Q: The target is the bAvd-like domain-containing protein from Eubacterium, possibly just one domain of it: MTESRTLQKIKDMIAYANKALLHFPKIERGGMVQEIKQSMYHLLRLCIQCDQKFYKKNTLQEMSTEKEYIQSLIGIAANRDHKYLDMKKYEIWSNYLVEIGKLIGARMRAESKKS

The starting antibody Fv, numbered sequentially along each chain, is: VH: EVKLHQSGAELVNPGASVKISCKAPGYLLEAASVEWVKQRPGHGLEWIGEINSYTGGTNYNEKFKDKATFTADTSSNTAYMQLSSLTSDDSAVYYCAKGDFLYWGQGTTVTVSS VL: DIELTQSPSSMYASLGERVTITCKASQDDVVLVNWFQQKPGKSPKTLIYHTDQLADGVPSRFSGSGSGQDYSLIISSLEFEDMGIYYCLQDSYSSFTFGGGTKLELK

This is the structural model for those sequences.
């Protein structure tokens, strides 16, 4: 039980998201569903890389960008015109992303203290 | 500001079990794990473990894996900890916490009588 | 297991004094440390999360800092209401560890 808290939170978000994504329209399986899944798995890979590196700045920046991209995609999914996510599911998923973002930010601040 | 609400104090016999509840505001429970903490006088704070209320996944401190059992009911936004085979060492205040310990319950005192 | 060594275990301080409480981690890759205040008969109250972020509603005289193995809670000017026990916690990993506590008493 020594995995980073950031990695744990990303895994938890993916578990939640995979269930929410089952309810997206079939037309989106190769579209928005695929894009969101690929982005989440890329964030997971970046976190594993980050946890194995001594100098983490570039990887943390990539994680921050990927997290914001996922946030944007689910915003589109939940908007008035698409409604692929109801407001409760959108809020829960957004809370995972907010917590992940806070952890990335904390690690970036710690990284800035390295010489 | 945000407070978790725990069930009331328990006075129990040795060998019995108790079940402590922890109720959280709506979606807050679903977004993060519920942590359970033990505090005895003079022993500080000990992490017992956690439950992810969405998946039901649990993670126990090895010291408590045979003592504590976690469950959750997302429909009522309530997490539970059952303590079994109680002894005097189990007399303590038990807290739940959430949001990586940003939010704490008021505590539940368990007293194991002789 | 990650251990946190908190010091001092107790101290006396005067009103207006700058107070520093420290927490030393057994590993140098701990970067997420929280600080709590607990008053008699009350639940812990979060002061600082993620090493240096002030929790909502907490007075600005409280601050946190640290990196590597060494983390600190600082009270810039002690007030009467600040008496109590202070704890650190590492939540960098999925297995949480508390420090032993620091009892802060008015001189």
């Amino acid at each position: 039980m020594t995995e980073s808290r950031t990695l744990q939170k990303i895994k938890d978000m993916i578990a939640y998201a995979n269930k929410a994504l089952l309810h997206f329209p079939k037309i989106e399986r190769g579209g928005m569903v695929q894009e969101i899944k690929q982005s989440m798995y890329h964030l997971l890979r970046l976190c594993i890389q980050c946890d194995q590196k001594f100098y983490k700045k570039n990887t943390l920046q990539e994680m921050s960008t990927e997290k914001e991209y996922i946030q944007s995609l689910i915003g589109i999914a939940a908007n008035r015109d698409h409604k692929y996510l109801d407001m409760k599911k959108y809020e829960i998923w957004s809370n995972y992303l907010v917590e992940i973002g806070k952890l990335i930010g904390a690690r970036m601040r710690a990284e800035s203290k390295k010489s | 500001e945000v407070k978790l609400h725990q069930s009331g104090a328990e006075l129990v016999n040795p060998g019995a079990s108790v079940k402590i509840s922890c109720k959280a505001p709506g979606y807050l429970l679903e977004a993060a794990s519920v942590e359970w903490v033990k505090q005895r006088p003079g022993h500080g704070l000990e992490w017992i473990g956690e439950i992810n209320s969405y998946t039901g996944g649990t993670n126990y401190n090895e010291k408590f894996k045979d003592k504590a059992t976690f469950t959750a009911d997302t429909s009522s936004n309530t997490a539970y900890m059952q303590l079994s085979s109680l002894t005097s060492d189990d007399s303590a205040v038990y807290y739940c916490a959430k949001g990586d310990f940003l939010y704490w319950g008021q505590g539940t005192t368990v007293t194991v009588s002789s | 297991d990650i251990e946190l060594t908190q010091s001092p275990s107790s101290m006396y301080a005067s009103l207006g004094e700058r107070v520093t409480i420290t927490c030393k981690a057994s590993q140098d890759d701990v970067v997420l440390v929280n600080w709590f205040q607990q008053k008699p008969g009350k639940s812990p109250k979060t002061l600082i999360y993620h090493t240096d972020q002030l929790a909502d509603g907490v007075p600005s005289r409280f601050s946190g800092s640290g990196s590597g193995q060494d983390y600190s809670l600082i009270i810039s000017s002690l007030e009467f209401e600040d008496m109590g026990i202070y704890y650190c916690l590492q939540d960098s990993y999925s297995s949480f560890t508390f420090g032993g506590g620091t009892k802060l008493e008015l001189k």

A: All structures and outcomes here come from a structural model, so they are plausible predictions, not measurements.

Q: Does VL V30E strengthen the binder's hold on the target?

A: No, predicted binding gets much weaker. This CDR-L1 valine has no steady target contact, while glutamate forms salt bridges with the target's K56 and R107. VL L32 gains contact with target A106, but VL V31 loses target A110. Reaching the new partners may pull the loop out of place.

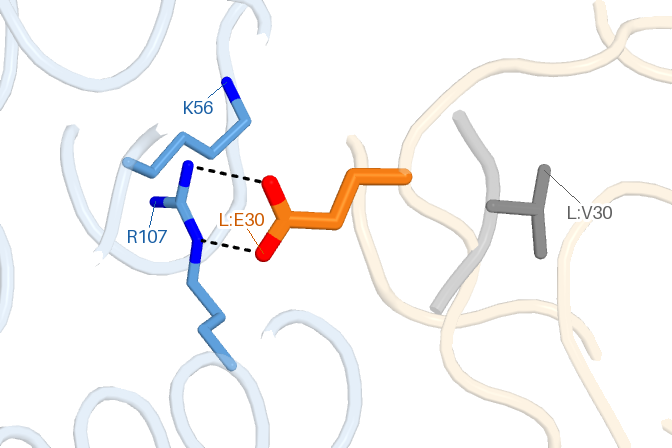
VL V30E near target K56 and R107, with the old side chain gray, the new one orange and the target's residues blue. Only one of the repeated predictions is pictured each time, with dashes for its possible hydrogen bonds; only those that persist from model to model count as bonds in the text.

Q: Would VH Y27F + VL D91E + VL Y93V be a gain or a loss?

A: A large predicted loss. VH position 27 has no steady contact either way. In CDR-L3, the longer E91 makes a salt bridge with target R5, and V93 keeps target S4 and adds a backbone hydrogen bond to R5 but loses T2. VH E50 loses its hydrogen bond to target Q8, and VH D100 its salt bridge to K9. Those losses may outweigh the gains, though no single swap can be blamed.

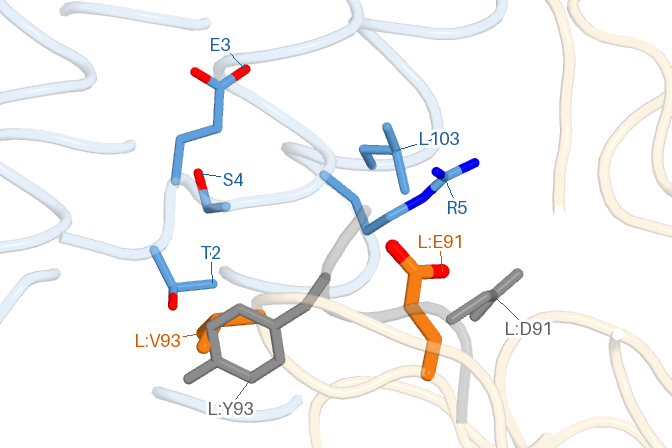
VL Y93V and VL D91E beside target T2, E3, S4, R5 and L103.

Q: Where does VL L32F land relative to the best design so far?

A: Far below it in the predictions. The CDR-L1 leucine only grazes the target's helical L103 and A106, and with phenylalanine the model cannot place the binder reliably. The ring may be too bulky.

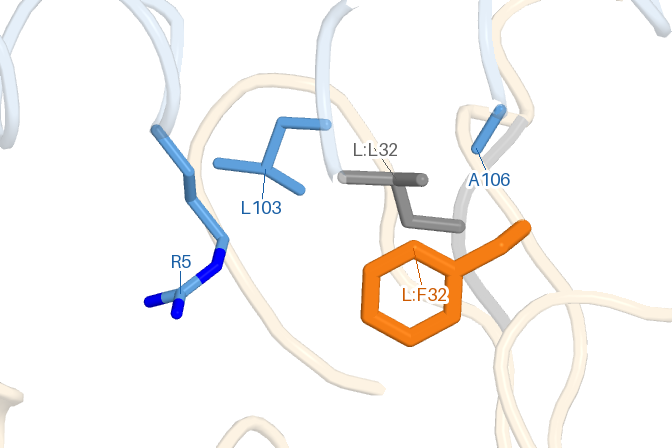
VL L32F with target R5, L103 and A106.

Q: Does VH A32P + VH S33Y + VH Y54F strengthen binding?

A: Yes, predicted binding improves, and this becomes the best design so far. In CDR-H1, A32 only brushes target K9 and S33 has no steady partner. Now P32 rests against target Y96, while Y33 lies against K9, D12 and Y96 and hydrogen-bonds to D12. In CDR-H2, F54 keeps target Y16 and adds I92. Filling space against these helices probably helps, but the swaps share the credit.

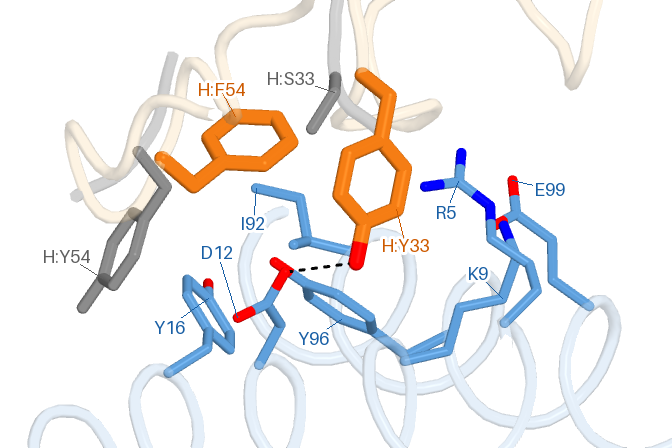
VH S33Y and VH Y54F among target residues including K9, D12, Y16, I92 and Y96.

Q: Would adding VH G57N be a gain or a loss?

A: Neither, by prediction, so glycine stays. Asparagine gives this previously unengaged CDR-H2 position a hydrogen bond to target D12, but VL S94 loses contacts with target E3 and Q8. The changes may cancel.

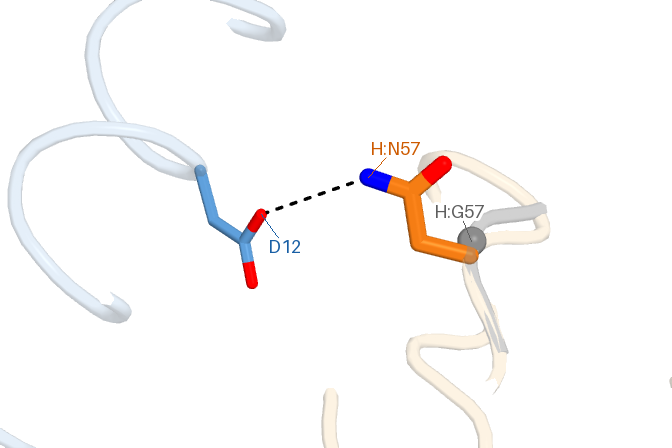
VH G57N beside target D12.

Q: Where does the VL D91F mutant land?

A: Far below the best design so far, as modelled. The aspartate lies at the edge of contact with target R5, and phenylalanine leaves no trustworthy docking position. A bulky, uncharged ring probably fits poorly beside that arginine.

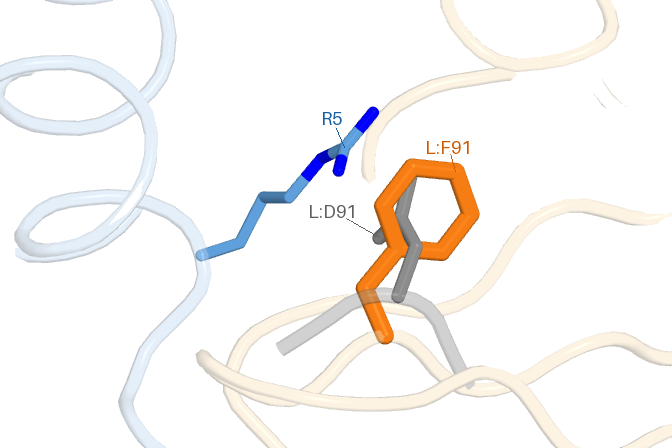
VL D91F near target R5, with the mutant laid onto the earlier design's pose.

Q: Does VL F96L tighten the hold?

A: No, it is predicted to weaken greatly. The CDR-L3 ring lies against target R5, which leucine hardly reaches. VH D100 also loses its salt bridge to R5, and VH N52 its hydrogen bond to target D12. An aromatic face suits arginine's flat, charged end and may hold it in position.

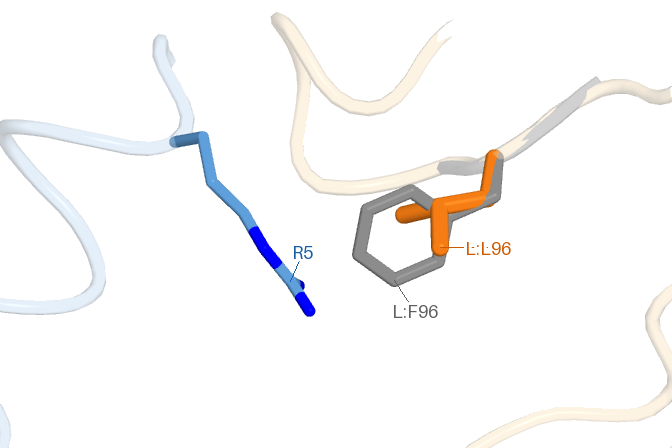
VL F96L beside target R5.

Q: Would VH Y33S + VH F54Y + VL Q53N be a gain or a loss?

A: A large computed loss. Serine gives up all of VH Y33's contacts with target K9, D12 and Y96. VH Y54 keeps target I92 and trades Y16 for a backbone hydrogen bond involving K19. In CDR-L2, the shorter N53 scarcely reaches target R109, which Q53 lies against. Losing the ring at VH 33 is a plausible cause, but it is not isolated.

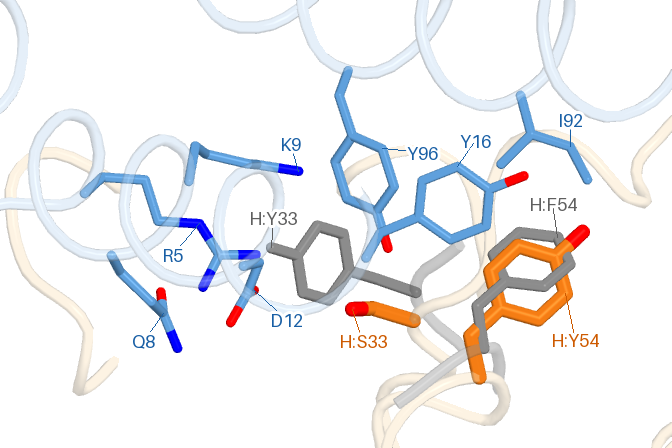
VH F54Y and VH Y33S among target residues including K9, D12, Y16, I92 and Y96.

Q: Where does VH D100F land?

A: Far below the best design so far in predicted binding. This CDR-H3 aspartate forms salt bridges with target R5 and K9, despite lying near the like-charged E99. Phenylalanine gives up both and settles against E99 and K102. VL D91 picks up a salt bridge to R5, but that apparently cannot replace an acid serving two positive residues.

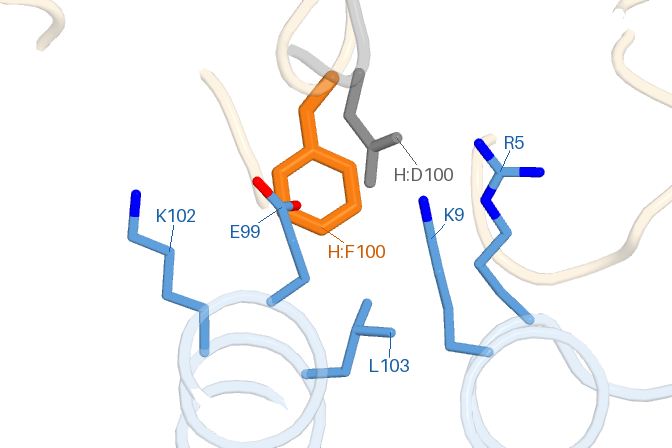
VH D100F with target R5, K9, E99, K102 and L103.

Q: Does VL V31A strengthen binding?

A: No, predicted binding stays roughly where it was, and valine is kept. Alanine withdraws most of CDR-L1's contact with target A110, suggesting that this small hydrophobic contact contributes little.

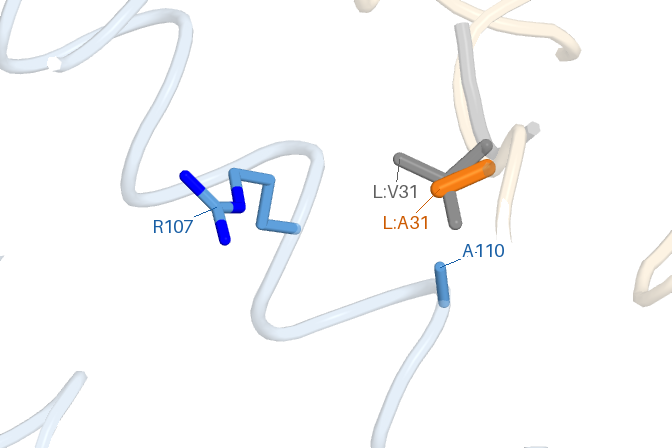
VL V31A near target R107 and A110.

Q: Would VL Y93S be a gain or a loss?

A: A predicted loss. Tyrosine covers T2 and S4 in the target's N-terminal loop, while serine reaches only T2. Neighboring VL S94 also loses target Q8. The larger side chain probably helps seat CDR-L3.

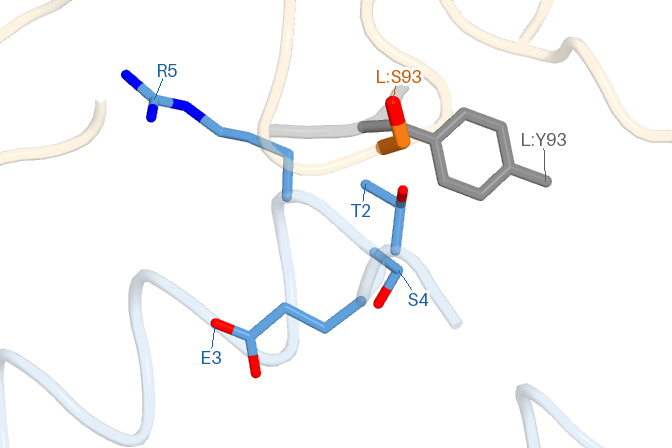
VL Y93S beside target T2, E3, S4 and R5.

Q: Where does VH F54Y + VL D52S + VL S92D land?

A: Far below the best design so far, with no dependable predicted pose. Beforehand, VH F54 touches target Y16 and I92, VL D52 forms a salt bridge with target R109, and VL S92 hydrogen-bonds to target R5, backbone to backbone. Serine cannot keep that salt bridge, but which swap matters most is unclear.

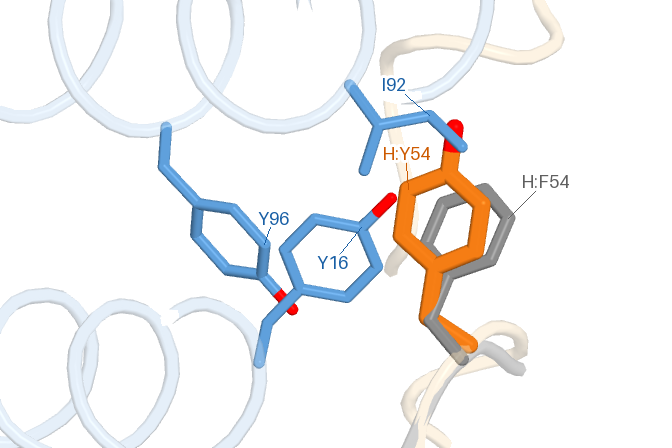
VH F54Y near target Y16, I92 and Y96, with the mutant laid onto the earlier design's pose.

Q: Does VH P32Q + VH Y33Q + VL Q53Y improve the hold?

A: No, modelled binding is much weaker. VH Q32 largely lets go of target Y96, and VH Q33 keeps the hydrogen bond to target D12 without the ring's packing. VL Y53 adds a hydrogen bond to target R109, while others to N95, Y96 and E3 disappear. Flexible polar side chains may be poor substitutes for the CDR-H1 rings, though the swaps are not separated.

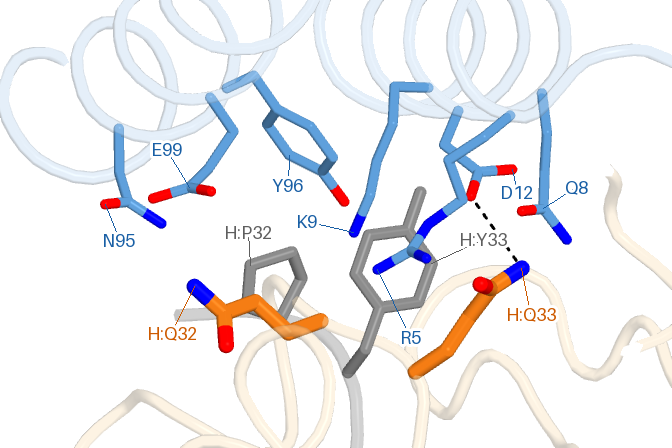
VH Y33Q and VH P32Q among target residues including K9, D12, N95 and Y96.

Q: Would VH E30T be a gain or a loss?

A: A predicted gain, making this the best design so far. The CDR-H1 glutamate sits close to the target's negative E91. Threonine packs against E91 while keeping the contacts with I92 and N95, including the backbone hydrogen bond to N95. Removing the repulsion probably explains it. VH Y33 also gains contact with target R5.

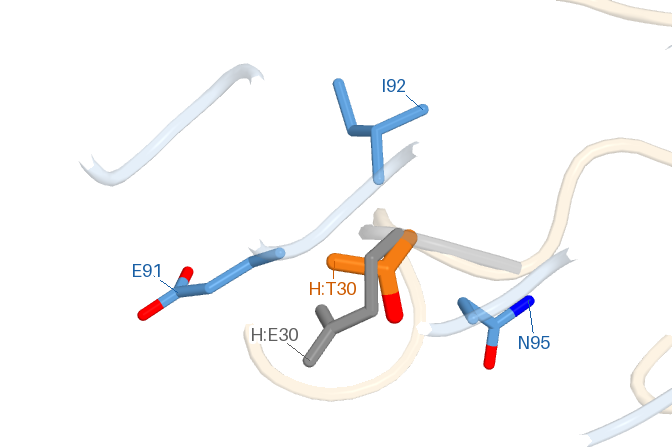
VH E30T beside target E91, I92 and N95.

Q: With that threonine in place, where does VL F96L land?

A: Below the best design so far, by prediction. Leucine again hardly touches target R5, and the VH D100 salt bridge to R5 and VH N52 hydrogen bond to target D12 again vanish. This supports the idea that the ring steadies the arginine.

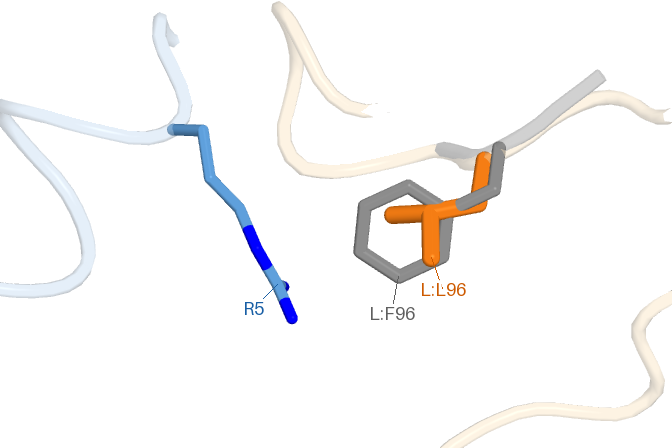
VL F96L beside target R5, in the design carrying VH T30.

Q: Which design is best overall?

A: The one carrying VH E30T + VH A32P + VH S33Y + VH Y54F. It is predicted to bind far better than the start, with a confidently modelled interface.

Its sequence is: VH: EVKLHQSGAELVNPGASVKISCKAPGYLLTAPYVEWVKQRPGHGLEWIGEINSFTGGTNYNEKFKDKATFTADTSSNTAYMQLSSLTSDDSAVYYCAKGDFLYWGQGTTVTVSS VL: DIELTQSPSSMYASLGERVTITCKASQDDVVLVNWFQQKPGKSPKTLIYHTDQLADGVPSRFSGSGSGQDYSLIISSLEFEDMGIYYCLQDSYSSFTFGGGTKLELK

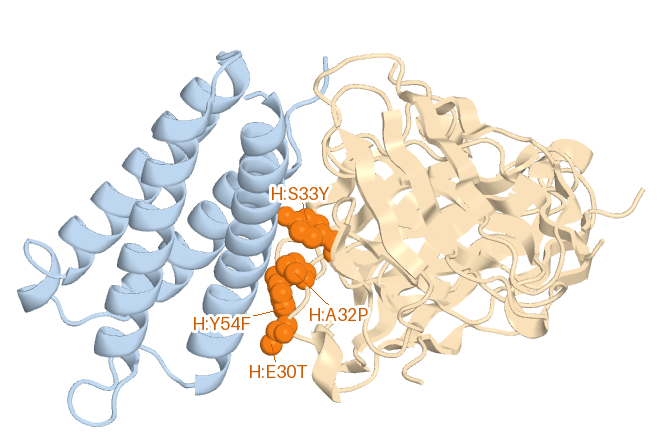
The whole final complex, with the target pale blue, the binder pale orange and side chains that differ from the start as orange spheres.

Q: What does this target want from a binder?

A: The predictions favor surrounding target R5 with acids, at VH E35, VH E50 and VH D100, and an aromatic ring, at VL F96. VH D100 also pairs with target K9. They favor a small, uncharged VH T30 beside target E91, and rings against the helices: VH P32 on target Y96, VH Y33 on K9 and D12, and VH F54 on I92, although these three are only supported as a group.

VL Y93 covers the target's N-terminal loop, while VL H50, D52 and Q53 meet the helix running from target K102 to R109, with VL D52 supplying a salt bridge.

The predictions argue against phenylalanine at VL 32, VL 91 or VH 100, glutamate at VH 30 or VL 30, and trading the rings at VL 93 or VL 96 for smaller side chains. An extra salt bridge or hydrogen bond brings no predicted gain in these mutants when established contacts are lost with it.